Substitutions in a minibinder against an Actinoplanes nuclease domain

The surface this binder covers is made of one face of a helix, the loop that follows it and a short stretch of strand. It belongs to a NucA/NucB deoxyribonuclease domain-containing protein from Actinoplanes, and the binder is a helical protein of 66 residues. All structures and outcomes here are computed predictions, untested by experiment.

Target sequence: MECVIPDYEPPWDVNATNRPTFIRHMQSAEASGLRGFYPGGTPLTRLTDAGLRDQNGNTACPDRVNWPRPPGHSCDEYPFRSTHQGAFTGGGSGRTFDWCQITALPTGITGPNGYSSCMILAGENSSAGGLLNSFYINNRVIENDAFYTWVE

Starting binder: QSIMSELRKGLRQAFESKNDQIFEDVLKEKVSEGKITEEVAKKLSELNKKKDPQAINSLIFEEYGQ

Co-folded model of the target and the binder:
């Protein structure tokens, strides 16, 4: 029998000063109802399987041939590919927001199911990814551990 | 700091302190400062009494988000 004990890590506190486009996407996604919002939302759960993480990323952010990136931009996804709530493993449909420069996804979608994609500044995207990985390491966020996000 | 950030910080503080009055006090303060309207504050207070922080976050973003 698998024993599931809800472990609530401290939220991942993301500083907005150095990565405003990353933060704007995350705030937009959470406000639309996607999971992870601290406090009191539904948590995300860590996904460690590399193949499933690749499927999450490829689902939310198809390659540059299919989804050209604006100059200096890369494709960001929420919930993160490293969570079970990511675009493939979480199921559901994609959404985006008016400022995100993605014409292939609808805007105005709300609710907890699905994911969002957004073209954001590439340096901010890479910076945020590094911080998330450090959060996982520093807090020992292993497979299926629950966690939340917080923008400061 | 943006009004959105101020309201979200108040919500977190209320949640972590297990004291809903902290958020109510922030709402009263921001109304008196003219940063939010009485109408928006009333809606946020109603959601706070319902213990619905997701709806609070969504409303804050709808009204004051960028």

The binder meets the target mainly through its first and fourth helices. Each candidate is made from the running best, initially the starting binder, and compared with it. Residues are the binder's unless marked as the target's.

What comes of arginine in place of both Phe15 and Lys35? The pair is predicted to be neutral, and the running best stays. In the first helix, Arg15 keeps the phenylalanine's contact with target Pro39 but loses target Tyr38, suggesting that this second contact is dispensable. Loop position 35 has no steady contact either way.

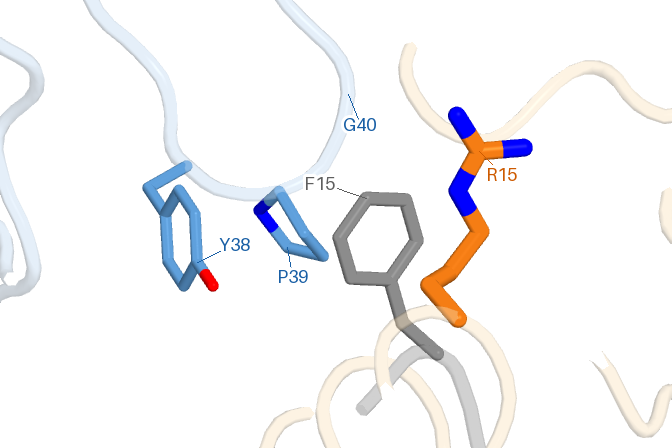
Arginine in place of Phe15 near target Tyr38 and Pro39, with the old side chain gray, the new one orange and target residues blue. The close-ups each come from a single predicted structure, whose polar contacts are dashed; the description keeps to bonds found in a majority of the models.

How about valine in place of Leu11 and lysine in place of Arg12? This candidate is a far poorer predicted binder. Val11 keeps target Pro39 but loses target Phe37, while Lys12 still lies against target Tyr38 and Trp150 without arginine's salt bridge to target Asp13. The smaller side chains may fill this space less well, though neither is tested alone.

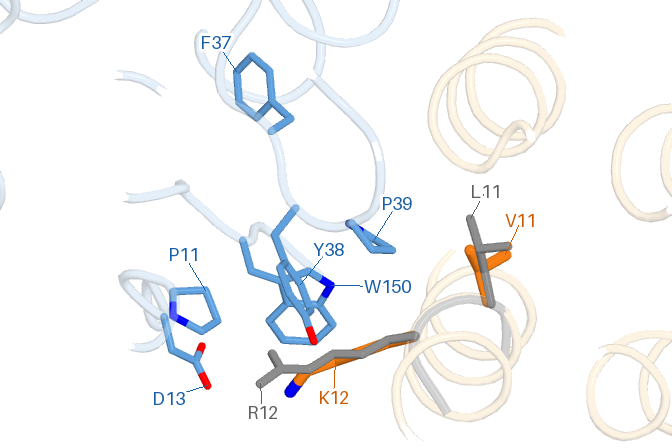
Valine in place of Leu11 and lysine in place of Arg12, near target Asp13, Phe37 and Trp150.

What if arginine stands in place of Phe15, Asn57 and Ser58? Binding is predicted to diminish sharply. In the fourth helix, Arg57 trades target Phe37 for contacts including a salt bridge to target Glu30, and Arg58 loses serine's hydrogen bond to the backbone of target Ala31. Glu16 also leaves target Tyr38, so the new contacts apparently fail to repay the losses.

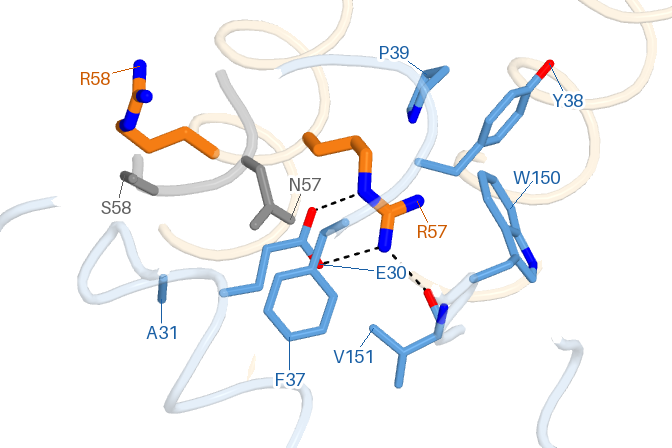
Arginine in place of Asn57 and Ser58, near target Glu30, Ala31 and Phe37.

How does histidine in place of Asn57 fare with leucine in place of Ser58? The candidate is far inferior by the score. It cannot be placed reliably on the target, so its contacts are unknown. The small polar originals may fit better against target Phe37 and Ala31.

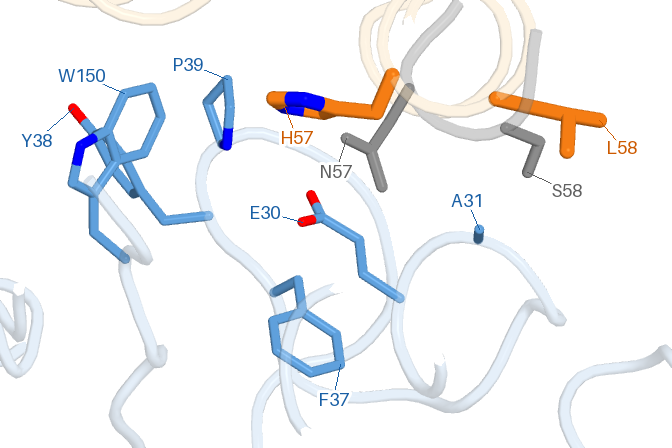
Histidine in place of Asn57 and leucine in place of Ser58, near target Ala31 and Phe37.

What follows from glutamate in place of Lys9, glutamine in place of Glu16 and threonine in place of Phe61? They are predicted to destabilize the complex greatly, leaving its arrangement uncertain. Originally Lys9 grazes target Trp150, Glu16 hydrogen-bonds to target Tyr38, and Phe61 covers target Gln27, Ser28 and Ala31. Losing that ring or glutamate's charge could be costly.

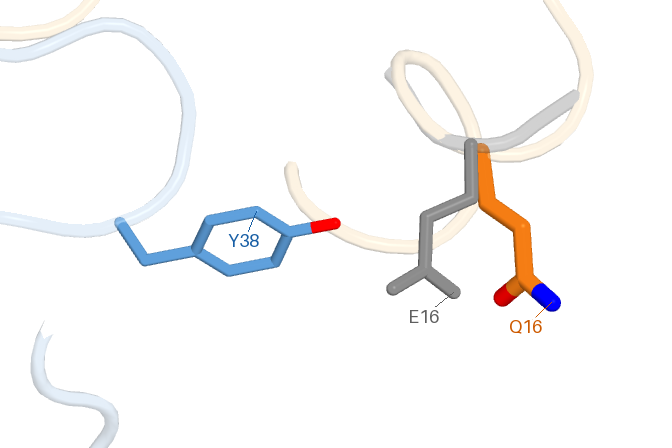
Glutamine in place of Glu16 beside target Tyr38, laid onto the earlier design's pose.

What about methionine in place of Arg12, arginine in place of Phe15 and phenylalanine in place of Pro53? The set is predicted to be strongly deleterious, and no dependable binding geometry emerges. It removes both the arginine lying against target Tyr38 and Trp150 and the compact proline at target Gly40, and either loss may matter.

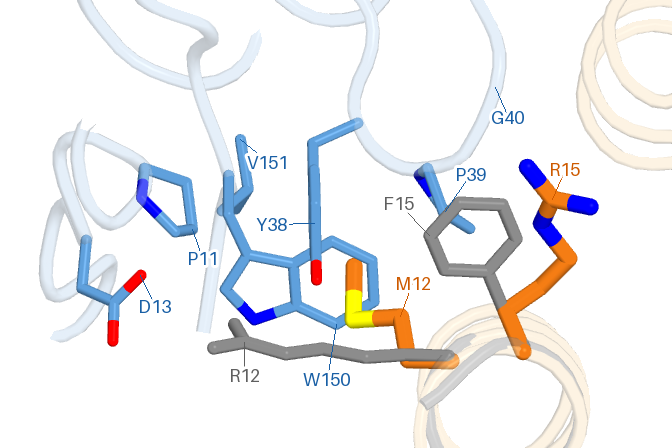
Methionine in place of Arg12 and arginine in place of Phe15, overlaid on the earlier pose near target Tyr38 and Trp150.

What is the effect of isoleucine in place of Leu11 with asparagine in place of Phe61? The result is a much poorer predicted binder, with no trustworthy placement. Isoleucine reshapes the side chain touching target Phe37 and Pro39, and a small amide probably cannot cover the target helix as phenylalanine does.

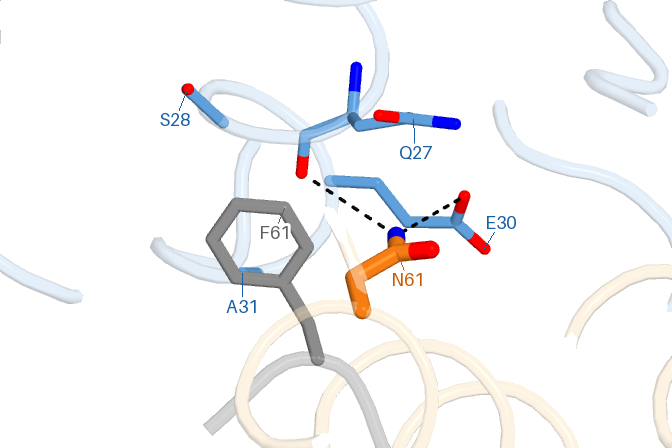
Asparagine in place of Phe61, near target Gln27, Ser28 and Ala31.

What happens with phenylalanine in place of both Arg12 and Gln66? Binding is predicted to diminish greatly, and the new contacts are unresolved. Gln66 bonds to target Arg24 through its backbone, which phenylalanine also has, so losing the long, charged Arg12 is a plausible but unproven cause.

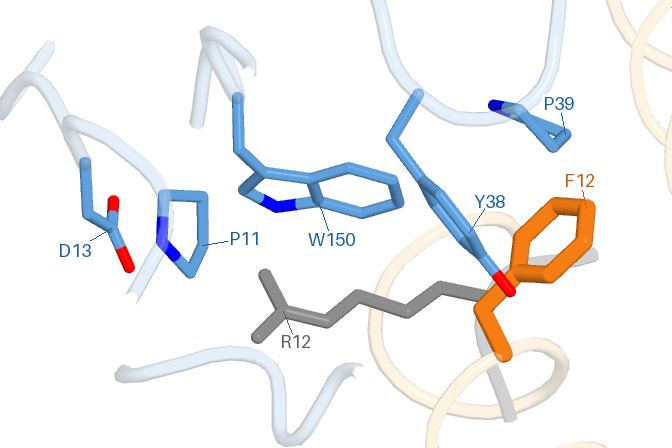
Phenylalanine in place of Arg12, near target Asp13, Tyr38 and Trp150.

And tryptophan in place of Glu16, with glutamate in place of Gln66? This candidate is far inferior by the score and has no reliable docked position. A bulky indole cannot accept a hydrogen bond from target Tyr38 as glutamate can, which may contribute.

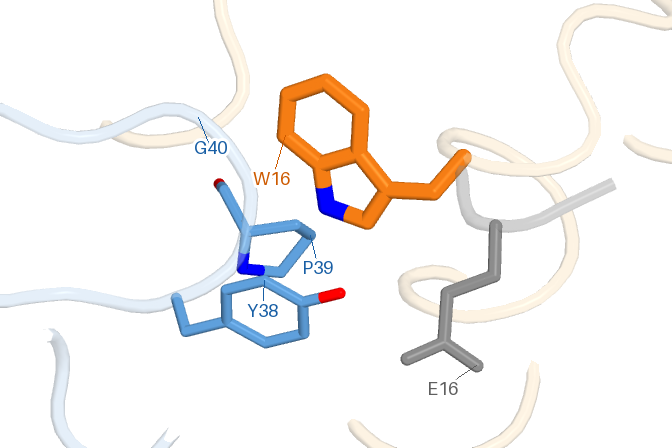
Tryptophan in place of Glu16 near target Tyr38, superimposed on the earlier pose.

How does tyrosine in place of Phe15 do alongside glycine in place of Pro53? The pair is predicted to destabilize the complex severely, and its geometry is uncertain. Tyrosine preserves the ring that meets target Tyr38 and Pro39, whereas glycine removes the one touching target Gly40 and may loosen the fourth helix.

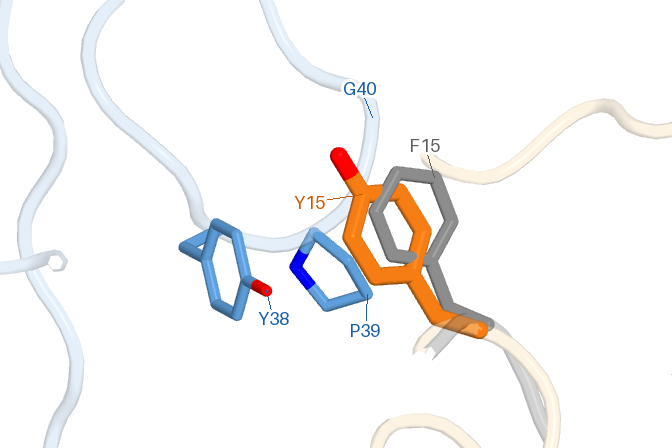
Tyrosine in place of Phe15, laid onto the earlier pose near target Tyr38, Pro39 and Gly40.

What comes of glutamate in place of Met4, tyrosine in place of Phe15 and alanine in place of Lys50? They are predicted to boost binding, and all three enter the running best. Glu4 hydrogen-bonds to target Gln27, where methionine only rested, a sensible match for a polar amide. Tyr15 adds target Gly40 to phenylalanine's contacts, and position 50 remains without a steady partner. Credit cannot be divided, but tyrosine's presence here points toward Gly53 as the previous candidate's problem.

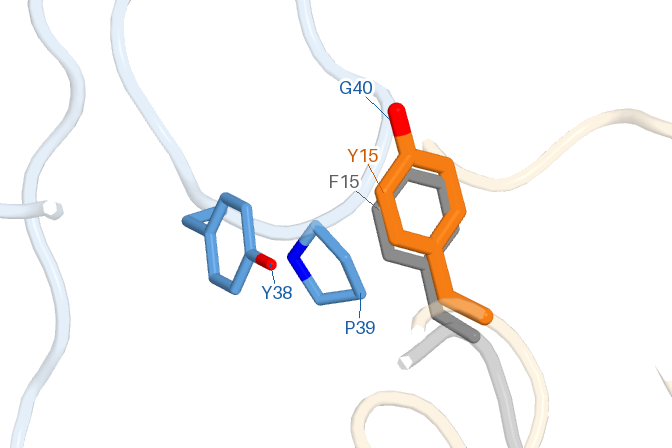
Tyrosine in place of Phe15, near target Tyr38, Pro39 and Gly40.

What about alanine in place of Gly10 and aspartate in place of Glu39? The candidate is superior by the score and becomes the running best. Neither position steadily touches the target before or after, so their contacts offer no explanation, although alanine may steady the first helix. Among the shifts elsewhere, Arg8 gains a hydrogen bond to the backbone of target Glu152 and Tyr15 leaves target Tyr38.

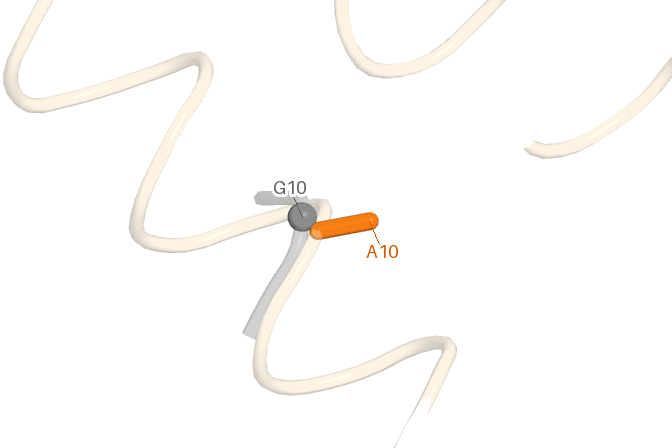
Alanine in place of Gly10, with no target residue close enough to draw.

What follows from tyrosine in place of Leu11 and glutamate in place of Ser17? The pair is predicted to be beneficial, and both are carried forward. Tyr11 keeps target Pro39 but gives up target Phe37, which Pro53 now touches, and position 17 has no steady contact in either form. Aromatic rings often sit well against proline, which might help. The salt bridge from Arg12 to target Asp13 disappears, so it seems inessential.

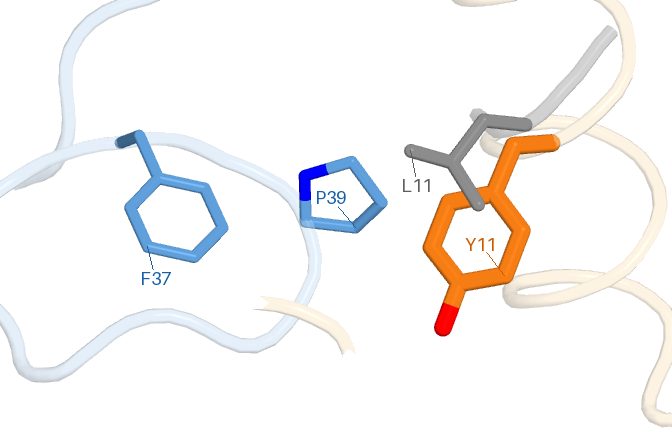
Tyrosine in place of Leu11, near target Phe37 and Pro39.

How do glutamine in place of Asn57, phenylalanine in place of Ser58 and tyrosine in place of Phe61 fare? They make a far poorer predicted binder. Gln57 keeps target Phe37 and Tyr61 adds a hydrogen bond to target Ser28, but Phe58 loses the one to the backbone of target Ala31. A need for small, polar serine would fit every substitution tried at 58, though none isolates it.

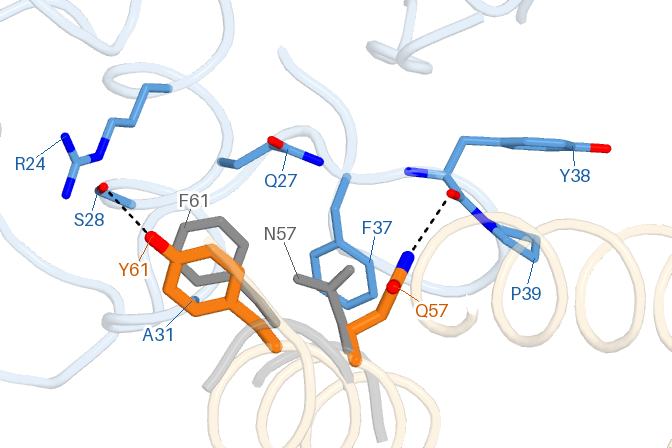
Glutamine in place of Asn57 and tyrosine in place of Phe61, near target Ser28, Ala31 and Phe37.

What happens with methionine in place of Arg8 and histidine in place of Tyr11? They are predicted to be highly deleterious, with no credible arrangement to inspect. Methionine's side chain cannot reproduce arginine's hydrogen bond to the backbone of target Val151, and histidine offers target Pro39 a smaller, more polar ring.

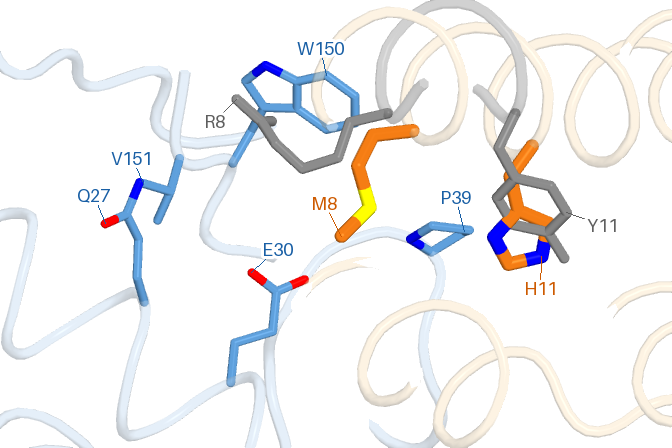
Methionine in place of Arg8 and histidine in place of Tyr11, near target Pro39, Trp150 and Val151.

What is the effect of glutamine in place of Glu4 and isoleucine in place of Glu16? Binding is predicted to diminish steeply. The glutamates' hydrogen bonds to target Gln27 and Tyr38 give way to glancing contact, suggesting that a charged acceptor matters at one or both sites.

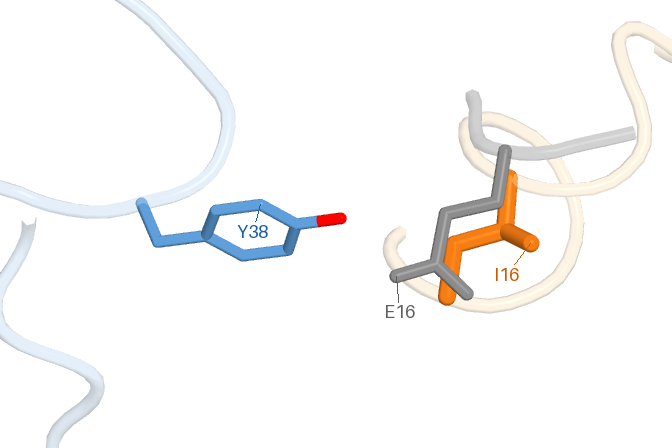
Isoleucine in place of Glu16, beside target Tyr38.

How about isoleucine in place of Asn57 and leucine in place of Phe61? The candidate is far inferior by the score. Ile57 moves from target Phe37 to target Glu30 and Pro39. Leu61 touches target Glu30 and Ala31 but leaves target Gln27 and Ser28, so hydrophobicity alone seems not to replace the original shapes.

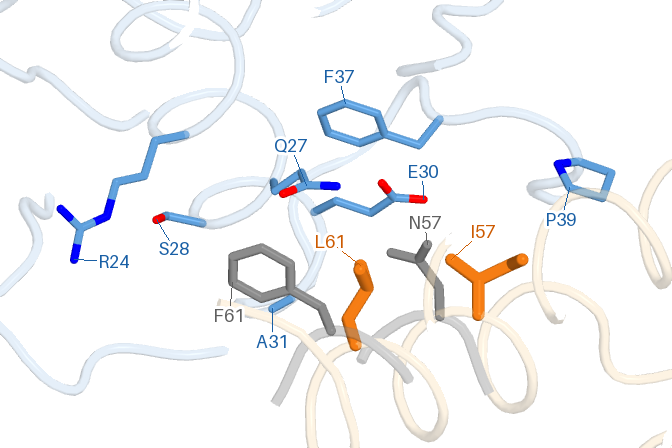
Isoleucine in place of Asn57 and leucine in place of Phe61, near target Gln27, Glu30, Ala31 and Phe37.

The best design overall carries Glu4, Ala10, Tyr11, Tyr15, Glu17, Asp39 and Ala50, and is a far better predicted binder than the start.

Final binder: QSIESELRKAYRQAYEEKNDQIFEDVLKEKVSEGKITEDVAKKLSELNKAKDPQAINSLIFEEYGQ

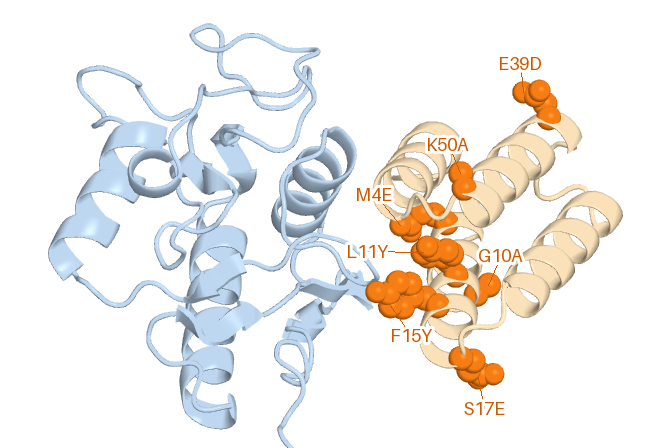
The final complex, with the target pale blue, the binder pale orange and side chains that differ from the start as orange spheres.

Along the first helix, the predictions favor glutamates at 4 and 16 that hydrogen-bond to target Gln27 and Tyr38, arginines at 8 and 12 against target Trp150, and tyrosines at 11 and 15 on target Pro39. Along the fourth, they favor compact Pro53 and Asn57 at target Phe37, polar Gln54 and Ser58 bonding to the backbone of target Glu30 and Ala31, and aromatic Phe61 across the target helix.

They disfavor candidates with bulkier residues at 57 and 58, a nonaromatic residue at 61, or replacements for Arg8, Arg12, Glu16 or Pro53, and added salt bridges are no assurance of improvement. Because every candidate combines substitutions, each preference for a single position remains an inference.